A phenylalanine near the C terminus is the only aromatic residue in this binding site on ThiS, a bacterial sulfur carrier in thiamine biosynthesis. It lies at the end of a strand, with valines, a methionine and several glutamates nearby. The binder is a nanobody, numbered sequentially along its chain rather than by an antibody scheme.

Target sequence: MHLMVNGQEKELAAGSTVADLVADCGFRPGSVVVERNEEIVSGEAWRDVQLATDDVIEIVQFMGGGC

Starting binder: QVQLQESGGGLVQAGGSLTLSCAVSGLNPSILFFGWFRQAPGKEREFVAAIARRGGDTYYTDSVKGRFTISRDNAKNTVFLQMNSLKPEDTAVYYCAAITLRRDPKTGLYYFEYYWGQGTQVTVSS

Computed backbone of the complex, before any changes:
């Protein structure tokens, strides 16, 4: 299936979850927030939320330093 | 306007414990998380822990997992960081933050924006 992750197209196996996506991208689970279709997905729900074709996913890291 | 005031810093021996507090006022609807960050001398400010404003989900950098706990009080105007099993490497100025989610209109990418406190010094002696 094809979906958008951080503004870029990404292909994942059918039936992939939010947890699978976070692992595939190599993020540290404790340091990122996932927004799916403009709603934050609780970390407890990542393994239960299945991704769909054309989902829009934003993965945002907590980063140090002042902007 | 959002204001954050840290307290509870100090000098503690390695292996000891310390609780930081952050009084928050002037909240607005765009704030989604509260967090603790730290900056050691000569280093950049780094993420320590965050807690969601709604739902209470917590986030930790790897080096503090199992030792530090972020929480909020019943009034929800105070954020805490419980620091246990402290190491000299934990020595830093600790900053409380209120955290918003923003989107760059040119790129469409999301990023966090921060409101900072003035910091409180934590020194861990060996």
């Amino acid at each position: 299936m094809h979906l958008m992750v951080n503004g870029q197209e990404k292909e994942l196996a059918a039936g992939s979850t939010v947890a699978d996506l976070v692992a595939d991208c190599g993020f540290r689970p404790g340091s990122v927030v996932v927004e799916r279709n403009e709603e934050i997905v609780s970390g407890e729900a990542w393994r239960d939320v299945q991704l769909a074709t054309d989902d829009v996913i934003e993965i945002v890291q907590f980063m140090g330093g002042g902007c | 306007q959002v204001q954050l005031q840290e307290s509870g810093g100090g000098l503690v021996q390695a292996g000891g414990s310390l609780t930081l507090s952050c009084a928050v006022s002037g909240l607005n609807p765009s704030i989604l998380f509260f967090g603790w960050f730290r900056q050691a001398p000569g280093k950049e400010r780094e993420f320590v822990a965050a807690i969601a404003r709604r739902g209470g989900d917590t986030y930790y950098t790897d080096s503090v997992k199992g030792r530090f706990t972020i929480s909020r009080d019943n009034a929800k105007n105070t954020v805490f960081l419980q620091m246990n099993s402290l190491k000299p490497e934990d020595t830093a100025v600790y900053y409380c933050a209120a955290i918003t989610l923003r989107r760059d209109p040119k790129t469409g990418l999301y990023y966090f924006e921060y409101y900072w406190g003035q910091g409180t010094q934590v020194t861990v002696s060996s």

No experiment stands behind the structures or the binding outcomes; all are predictions. Each variant is made from the running best and compared with it. Target residues are labelled ThiS, and all others belong to the binder.

## Variant 1: Gly108Ser

Gly108, in CDR3, only grazes ThiS Glu58. Gly108Ser is expected to leave affinity about the same, and the starting design remains the running best. The serine makes no lasting contact, so this position probably offers a small polar side chain little to do.

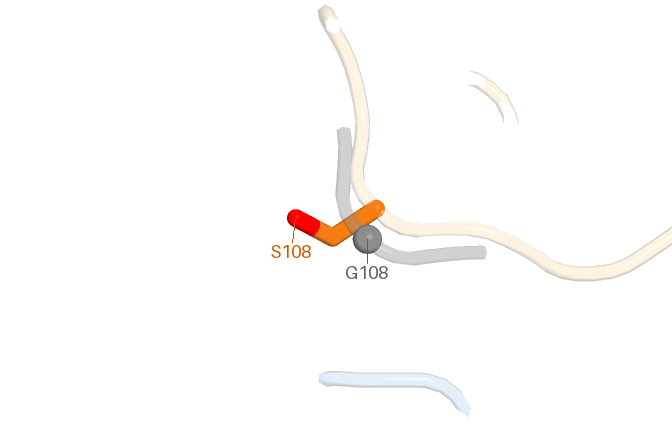
Gly108Ser, with the old side chain gray and the new one orange; target residues, blue in the close-ups, are too distant to be drawn here. Each close-up shows one of several predicted models, with close polar atoms joined by dashes; a bond that most other predictions lack is treated as absent in the text.

## Variant 2: Phe33Gly

Phe33, in CDR1, rests against ThiS Val33 and Phe62. With Phe33Gly installed, the nanobody is predicted to be an inferior binder, and the edit is dropped. The variant cannot be placed reliably on the target. Removing the ring probably leaves a gap over this hydrophobic surface.

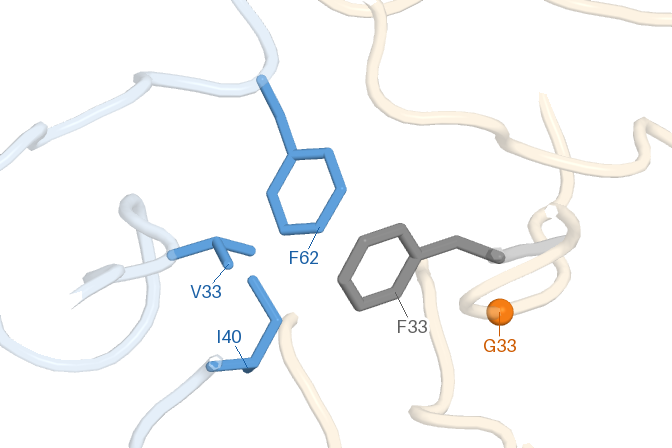
Phe33Gly with ThiS Val33, Ile40 and Phe62.

## Variant 3: Leu101Ser, Tyr110Leu, Phe112Gln

In CDR3, Leu101 touches ThiS Val60, Tyr110 lies against ThiS Glu58, and Phe112 covers ThiS Val33, Val60, Gln61 and Phe62. When the three edits are modeled, the complex is destabilized, and none is kept. No dependable binding arrangement emerges. Making two hydrophobic contacts polar is a plausible cause, but the edits cannot be separated.

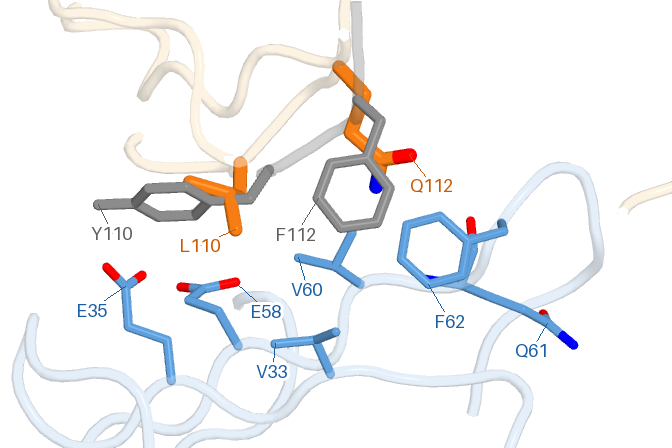
Phe112Gln and Tyr110Leu with ThiS Val33, Glu35, Glu58, Val60, Gln61 and Phe62.

## Variant 4: Arg54Gly, Tyr110Ser

Arg54, in CDR2, has no persistent target contact, while Tyr110 packs against ThiS Glu58. The predicted verdict on the pair is a gain, and it becomes the running best. Gly54 is also out of contact. Ser110 still touches ThiS Glu58, forms a backbone hydrogen bond to it, and hydrogen bonds to ThiS Glu35. These bonds may explain the gain, although Arg54Gly could contribute.

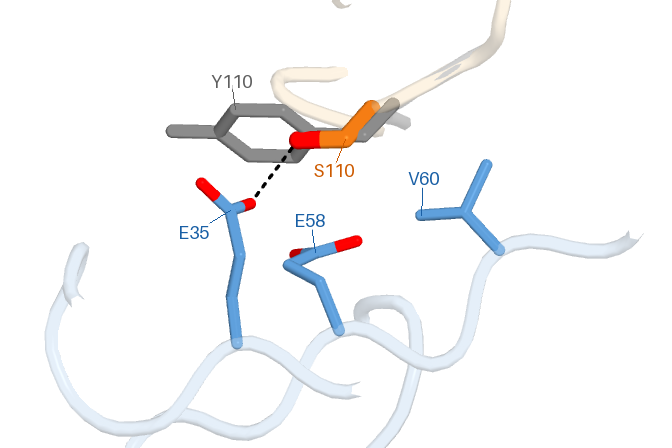
Tyr110Ser with ThiS Glu35, Glu58 and Val60.

## Variant 5: Phe112Trp

Phe112 sits among ThiS Val33, Val60, Gln61 and Phe62. Against the running best, Phe112Trp likely loses on binding by a wide margin and is discarded. The model finds no convincing placement for the binder, suggesting that the larger indole does not fit the space that suits a phenyl ring.

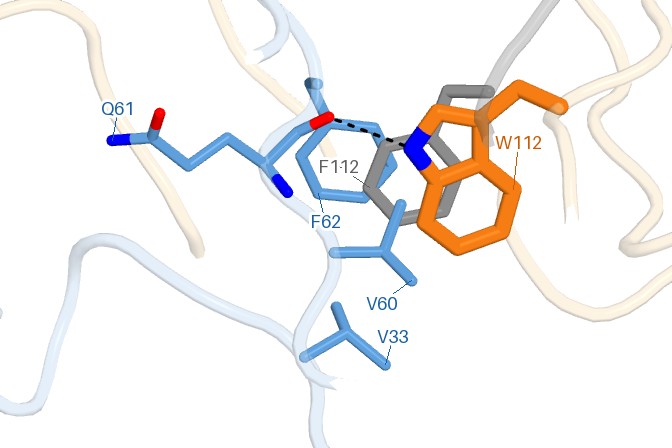
Phe112Trp with ThiS Val33, Val60, Gln61 and Phe62.

## Variant 6: Ser110Lys

Ser110 hydrogen bonds to ThiS Glu35 and, through the backbone, to ThiS Glu58. Ser110Lys is expected to raise affinity and is carried forward. The lysine packs along both glutamates and forms salt bridges with ThiS Glu35 and Glu38. A long, positively charged side chain appears to complement this acidic cluster, reaching a carboxylate that serine does not.

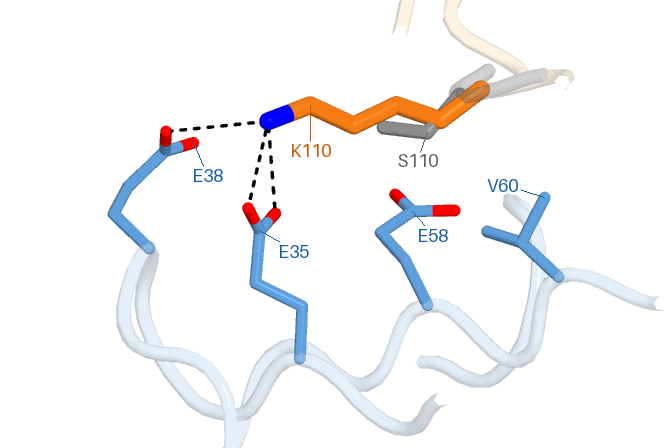
Ser110Lys with ThiS Glu35, Glu38, Glu58 and Val60.

## Variant 7: Lys110Ser, Phe112Leu

Lys110 pairs with ThiS Glu35 and Glu38, and Phe112 spans ThiS Val33 and Val60 through Phe62. With both edits installed, the binder is predicted to be inferior, so the running best stands. Ser110 recovers its hydrogen bonds but cannot form salt bridges. Leu112 reaches only ThiS Val60 and Phe62, and Leu101 slips off ThiS Val60. Undoing the previous gain may be enough to explain the loss, leaving the cost of the leucine uncertain.

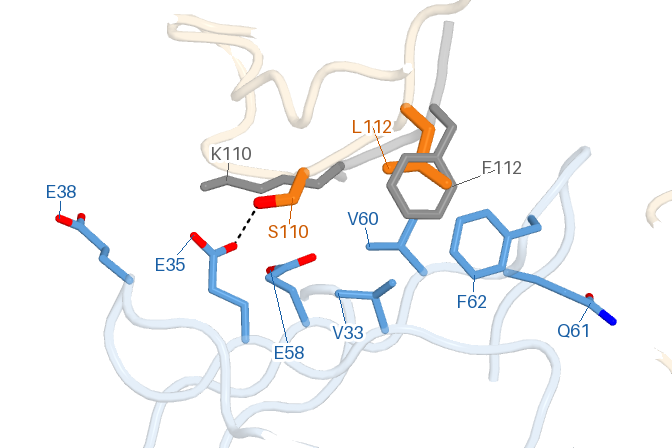
Lys110Ser and Phe112Leu with ThiS Val33, Glu35, Glu38, Glu58, Val60 and Phe62.

## Variant 8: Phe33Tyr, Tyr59Leu, Leu101Ala

Phe33 now touches ThiS Val33 and Ile40, Tyr59 in CDR2 lies on ThiS Val33 and Phe62, and Leu101 meets ThiS Val60. The modeled complex is strongly destabilized, and the edits are rejected. Tyr33 retains only ThiS Val33, Leu59 merely brushes the surface, and Ala101 is out of reach. Tyr60 also loses its backbone hydrogen bond with ThiS Gly30, and Lys110 its salt bridge with ThiS Glu38. Packing seems to loosen broadly, with no single edit identifiable as the cause.

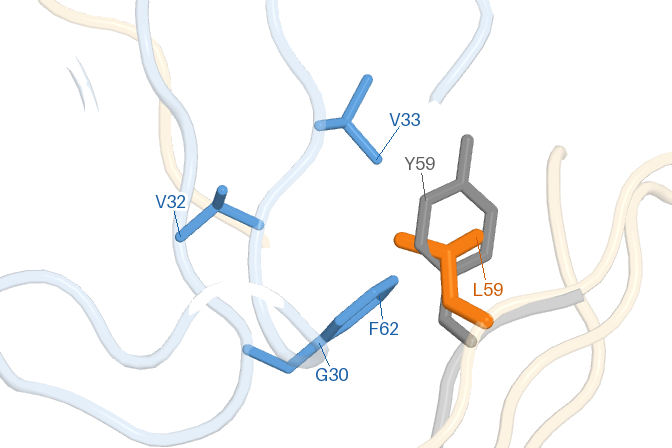
Tyr59Leu with ThiS Gly30, Val32, Val33 and Phe62.

## Variant 9: Lys110His

Lys110 forms salt bridges with ThiS Glu35 and Glu38. For Lys110His the computed verdict is a loss, and lysine stays. Histidine packs against and hydrogen bonds to ThiS Glu35 and Glu58, but both salt bridges disappear. Shorter and mostly uncharged at neutral pH, it is probably a poorer match for the glutamates.

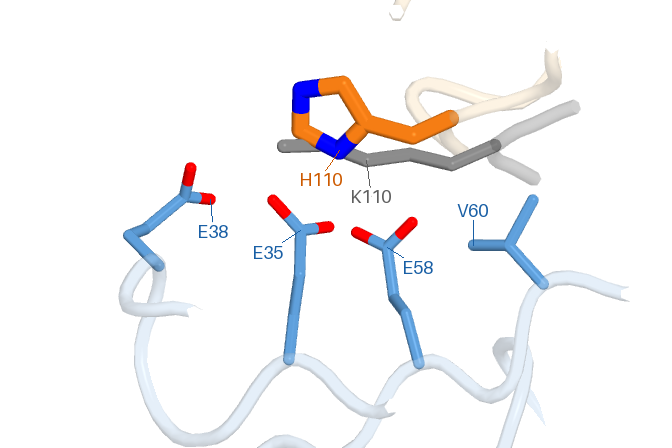
Lys110His with ThiS Glu35, Glu38, Glu58 and Val60.

## Variant 10: Leu109Tyr

Leu109, in CDR3, leans on ThiS Asn6. Against the running best, Leu109Tyr likely ties on binding and is not adopted. Tyrosine makes the same contact, and its ring and hydroxyl find no additional partner.

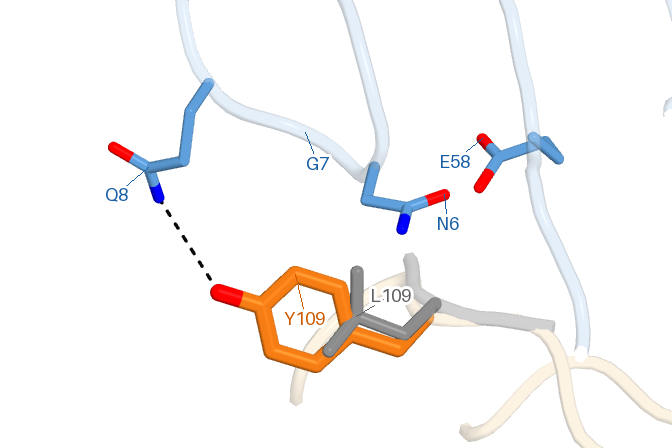
Leu109Tyr with ThiS Asn6, Gly7, Gln8 and Glu58.

## Variant 11: Leu109Asn

This edit puts a polar amide in place of the leucine beside ThiS Asn6. Leu109Asn is expected to leave affinity essentially intact, and the running best is unchanged. Asparagine scarcely reaches ThiS Asn6. With three different side chains faring alike, that contact probably contributes little.

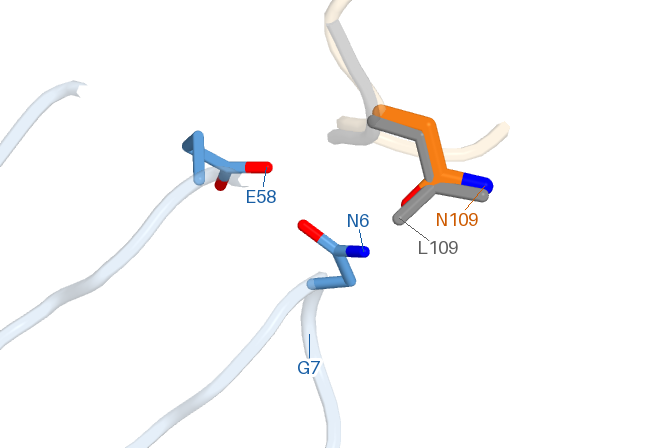
Leu109Asn with ThiS Asn6, Gly7 and Glu58.

## Variant 12: Phe33Gln

Phe33 packs against ThiS Val33 and Ile40. With Phe33Gln installed, the binder is predicted to be far inferior, and the edit is set aside. As with glycine, no reliable bound structure results. A flexible polar amide is presumably a poor substitute for a ring against these aliphatic residues.

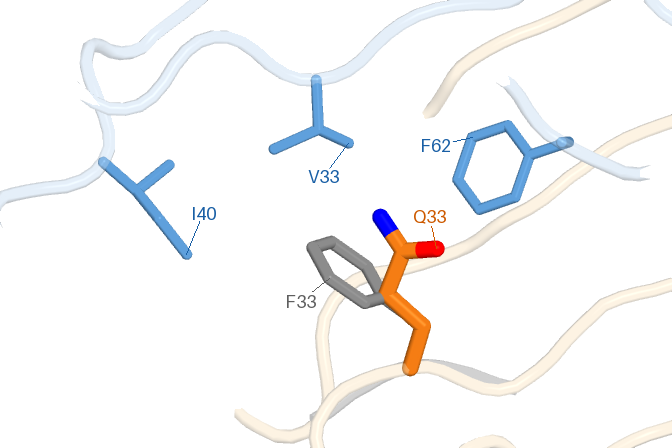
Phe33Gln, laid onto the earlier design's pose, with ThiS Val33, Ile40 and Phe62.

## Variant 13: Phe33Leu, Tyr111Leu, Tyr114Phe

Phe33 contacts ThiS Val33 and Ile40. In CDR3, Tyr111 skims ThiS Val60, and Tyr114 packs against ThiS Met63 and hydrogen bonds to its backbone. Modeling these edits destabilizes the complex severely, and none is retained. Leu33 touches only ThiS Phe62, Leu111 remains marginal, and Phe114, lacking the hydroxyl, leaves ThiS Met63. Framework residues Phe47, Tyr60 and Trp116 lose contacts too. The changes at 33 and 114 are the likelier causes, though neither is isolated.

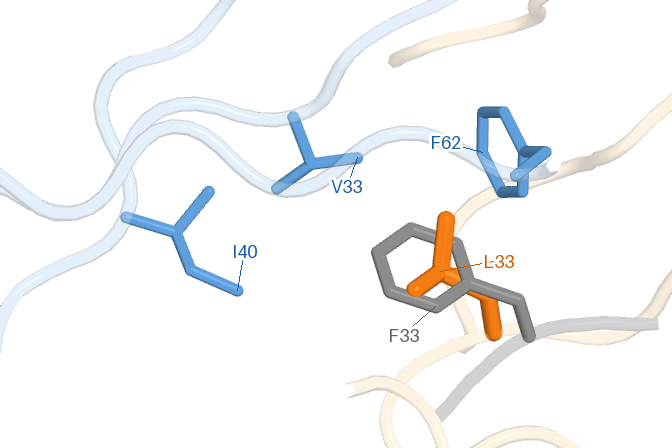
Phe33Leu with ThiS Val33, Ile40 and Phe62.

## Variant 14: Tyr114Leu

Tyr114 holds ThiS Met63 by both packing and a hydrogen bond. The predicted verdict on Tyr114Leu is a large loss, so tyrosine stays. Leucine makes no stable contact, while Trp116 parts from ThiS Met63 and Phe47 from ThiS Ser31. The tyrosine may therefore steady the target's tail against the binder's framework.

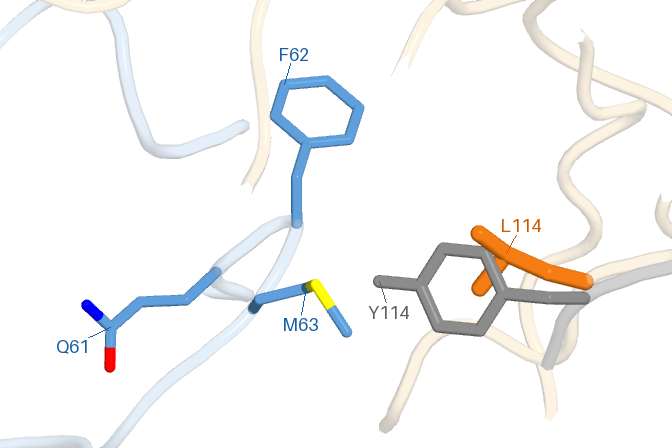
Tyr114Leu with ThiS Gln61, Phe62 and Met63.

## Variant 15: Gly108Tyr, Tyr114Phe

Gly108 lies at the margin of ThiS Glu58, and Tyr114 bonds to the backbone of ThiS Met63. Against the running best, the pair likely loses on binding and is dropped. Tyr108 is as peripheral as the glycine, and Phe114 has no sustained contact despite keeping the ring. The missing hydroxyl is a reasonable explanation, but Gly108Tyr may share responsibility.

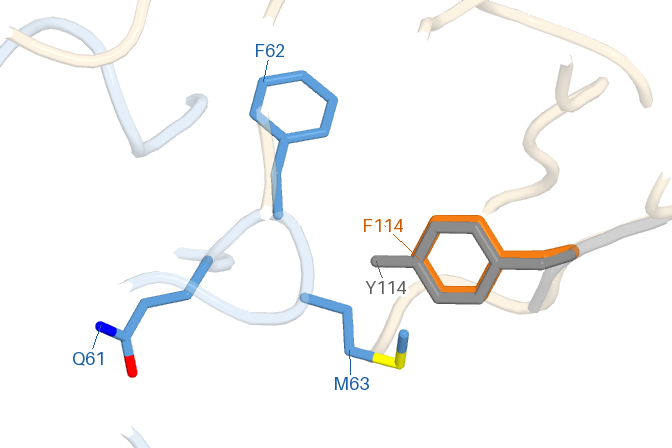
Tyr114Phe with ThiS Gln61, Phe62 and Met63.

## Variant 16: Tyr114Thr

Here a shorter hydroxyl side chain replaces the tyrosine at ThiS Met63. Tyr114Thr is expected to lower affinity and is not kept. Threonine does not reach the target, and Phe47 replaces Trp116 against ThiS Met63. The position seems to need both a hydroxyl and the ring's reach. The contacts do not clearly explain why threonine costs less than leucine.

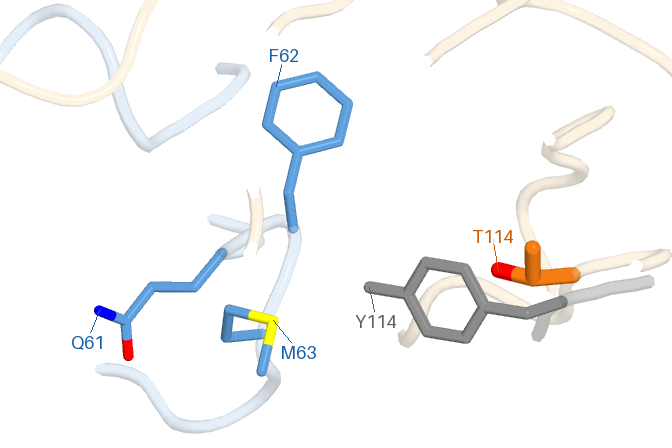
Tyr114Thr with ThiS Gln61, Phe62 and Met63.

## Variant 17: Tyr59Asn, Leu101Arg, Gly108Arg

Tyr59 covers ThiS Val33 and Phe62, Leu101 touches ThiS Val60, and Gly108 grazes ThiS Glu58. With these edits installed, the binder is predicted to be much inferior, and all are discarded. Arg101 trades ThiS Val60 for a salt bridge with ThiS Glu35, while Lys110 loses ThiS Glu38. Asn59 keeps only ThiS Phe62, Arg108 finds no partner, and the backbone bond between Tyr60 and ThiS Gly30 breaks. The added charge apparently cannot offset these combined losses.

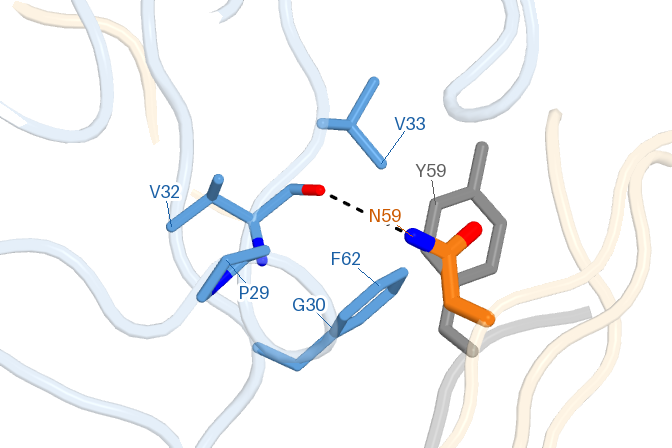
Tyr59Asn with ThiS Pro29, Gly30, Val32, Val33 and Phe62.

## Variant 18: Leu101Trp

Leu101 rests on ThiS Val60. When Leu101Trp is modeled, the complex is destabilized, and leucine is retained. Tryptophan touches more of the target, adding ThiS Glu35 and Ile40. However, Lys110 loses its packing on ThiS Glu35 and Glu58 and its salt bridge with ThiS Glu38, suggesting that the indole crowds out a more valuable neighbour.

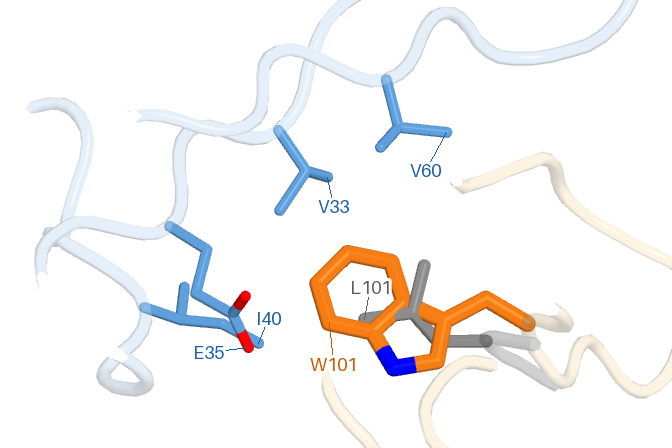
Leu101Trp with ThiS Val33, Glu35, Ile40 and Val60.

## Variant 19: Ala52Ser, Thr100Ala, Arg102Leu

Ala52 in CDR2 and Thr100 and Arg102 in CDR3 make no regular contact with the target. The computed verdict is a gain, and this variant becomes the running best. The new residues do not engage the target either, and Lys110 loses its packing on ThiS Glu35, so the contacts do not explain the result. An effect on loop shape is possible, but no single edit can be credited.

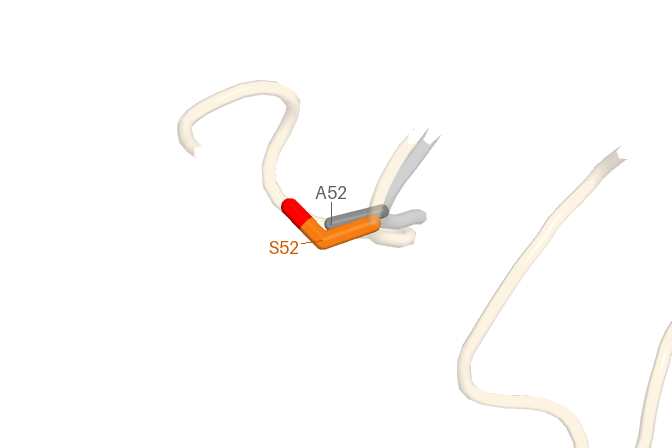
Ala52Ser, with no target residue close enough to be drawn.

## The final design

Variant 19 is the overall best, differing from the start by Ala52Ser, Arg54Gly, Thr100Ala, Arg102Leu and Tyr110Lys. It is predicted to bind far better than the starting design, with moderate confidence in the modeled interface.

Final binder: QVQLQESGGGLVQAGGSLTLSCAVSGLNPSILFFGWFRQAPGKEREFVAAISRGGGDTYYTDSVKGRFTISRDNAKNTVFLQMNSLKPEDTAVYYCAAIALLRDPKTGLKYFEYYWGQGTQVTVSS

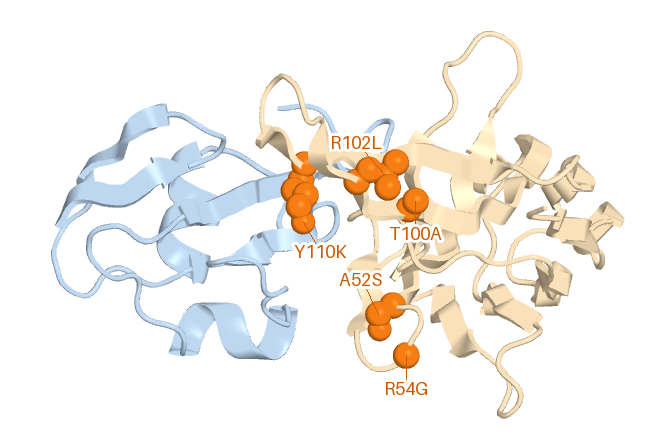
The final complex, with ThiS pale blue, the binder pale orange, and side chains that differ from the start as orange spheres.

The predictions favor a closely fitted hydrophobic core around ThiS Val33, Val60 and Phe62. Phenylalanine suits positions 33 and 112, and Tyr59 and Leu101 extend the packing, although Tyr59 is edited only in combination. Phe37, Phe47, Ala50 and Ile99 also surround ThiS Phe62 but are untested, as are the hydrogen bonds from Asp57 to ThiS Ser42 and from Tyr60 to ThiS Gly30.

Beside this core, the predictions favor tyrosine at 114, reaching the backbone of ThiS Met63, and lysine at 110, facing ThiS Glu35 and Glu38. Arg103 adds salt bridges with ThiS Glu38 and Glu58 in the final model. Position 109 tolerates varied side chains, and 108 accepts serine. The changes to avoid, by these predictions, are glycine or glutamine at 33, tryptophan at 101 or 112, loss of the positive charge at 110, and replacements at 114 that give up the hydrogen bond to ThiS Met63.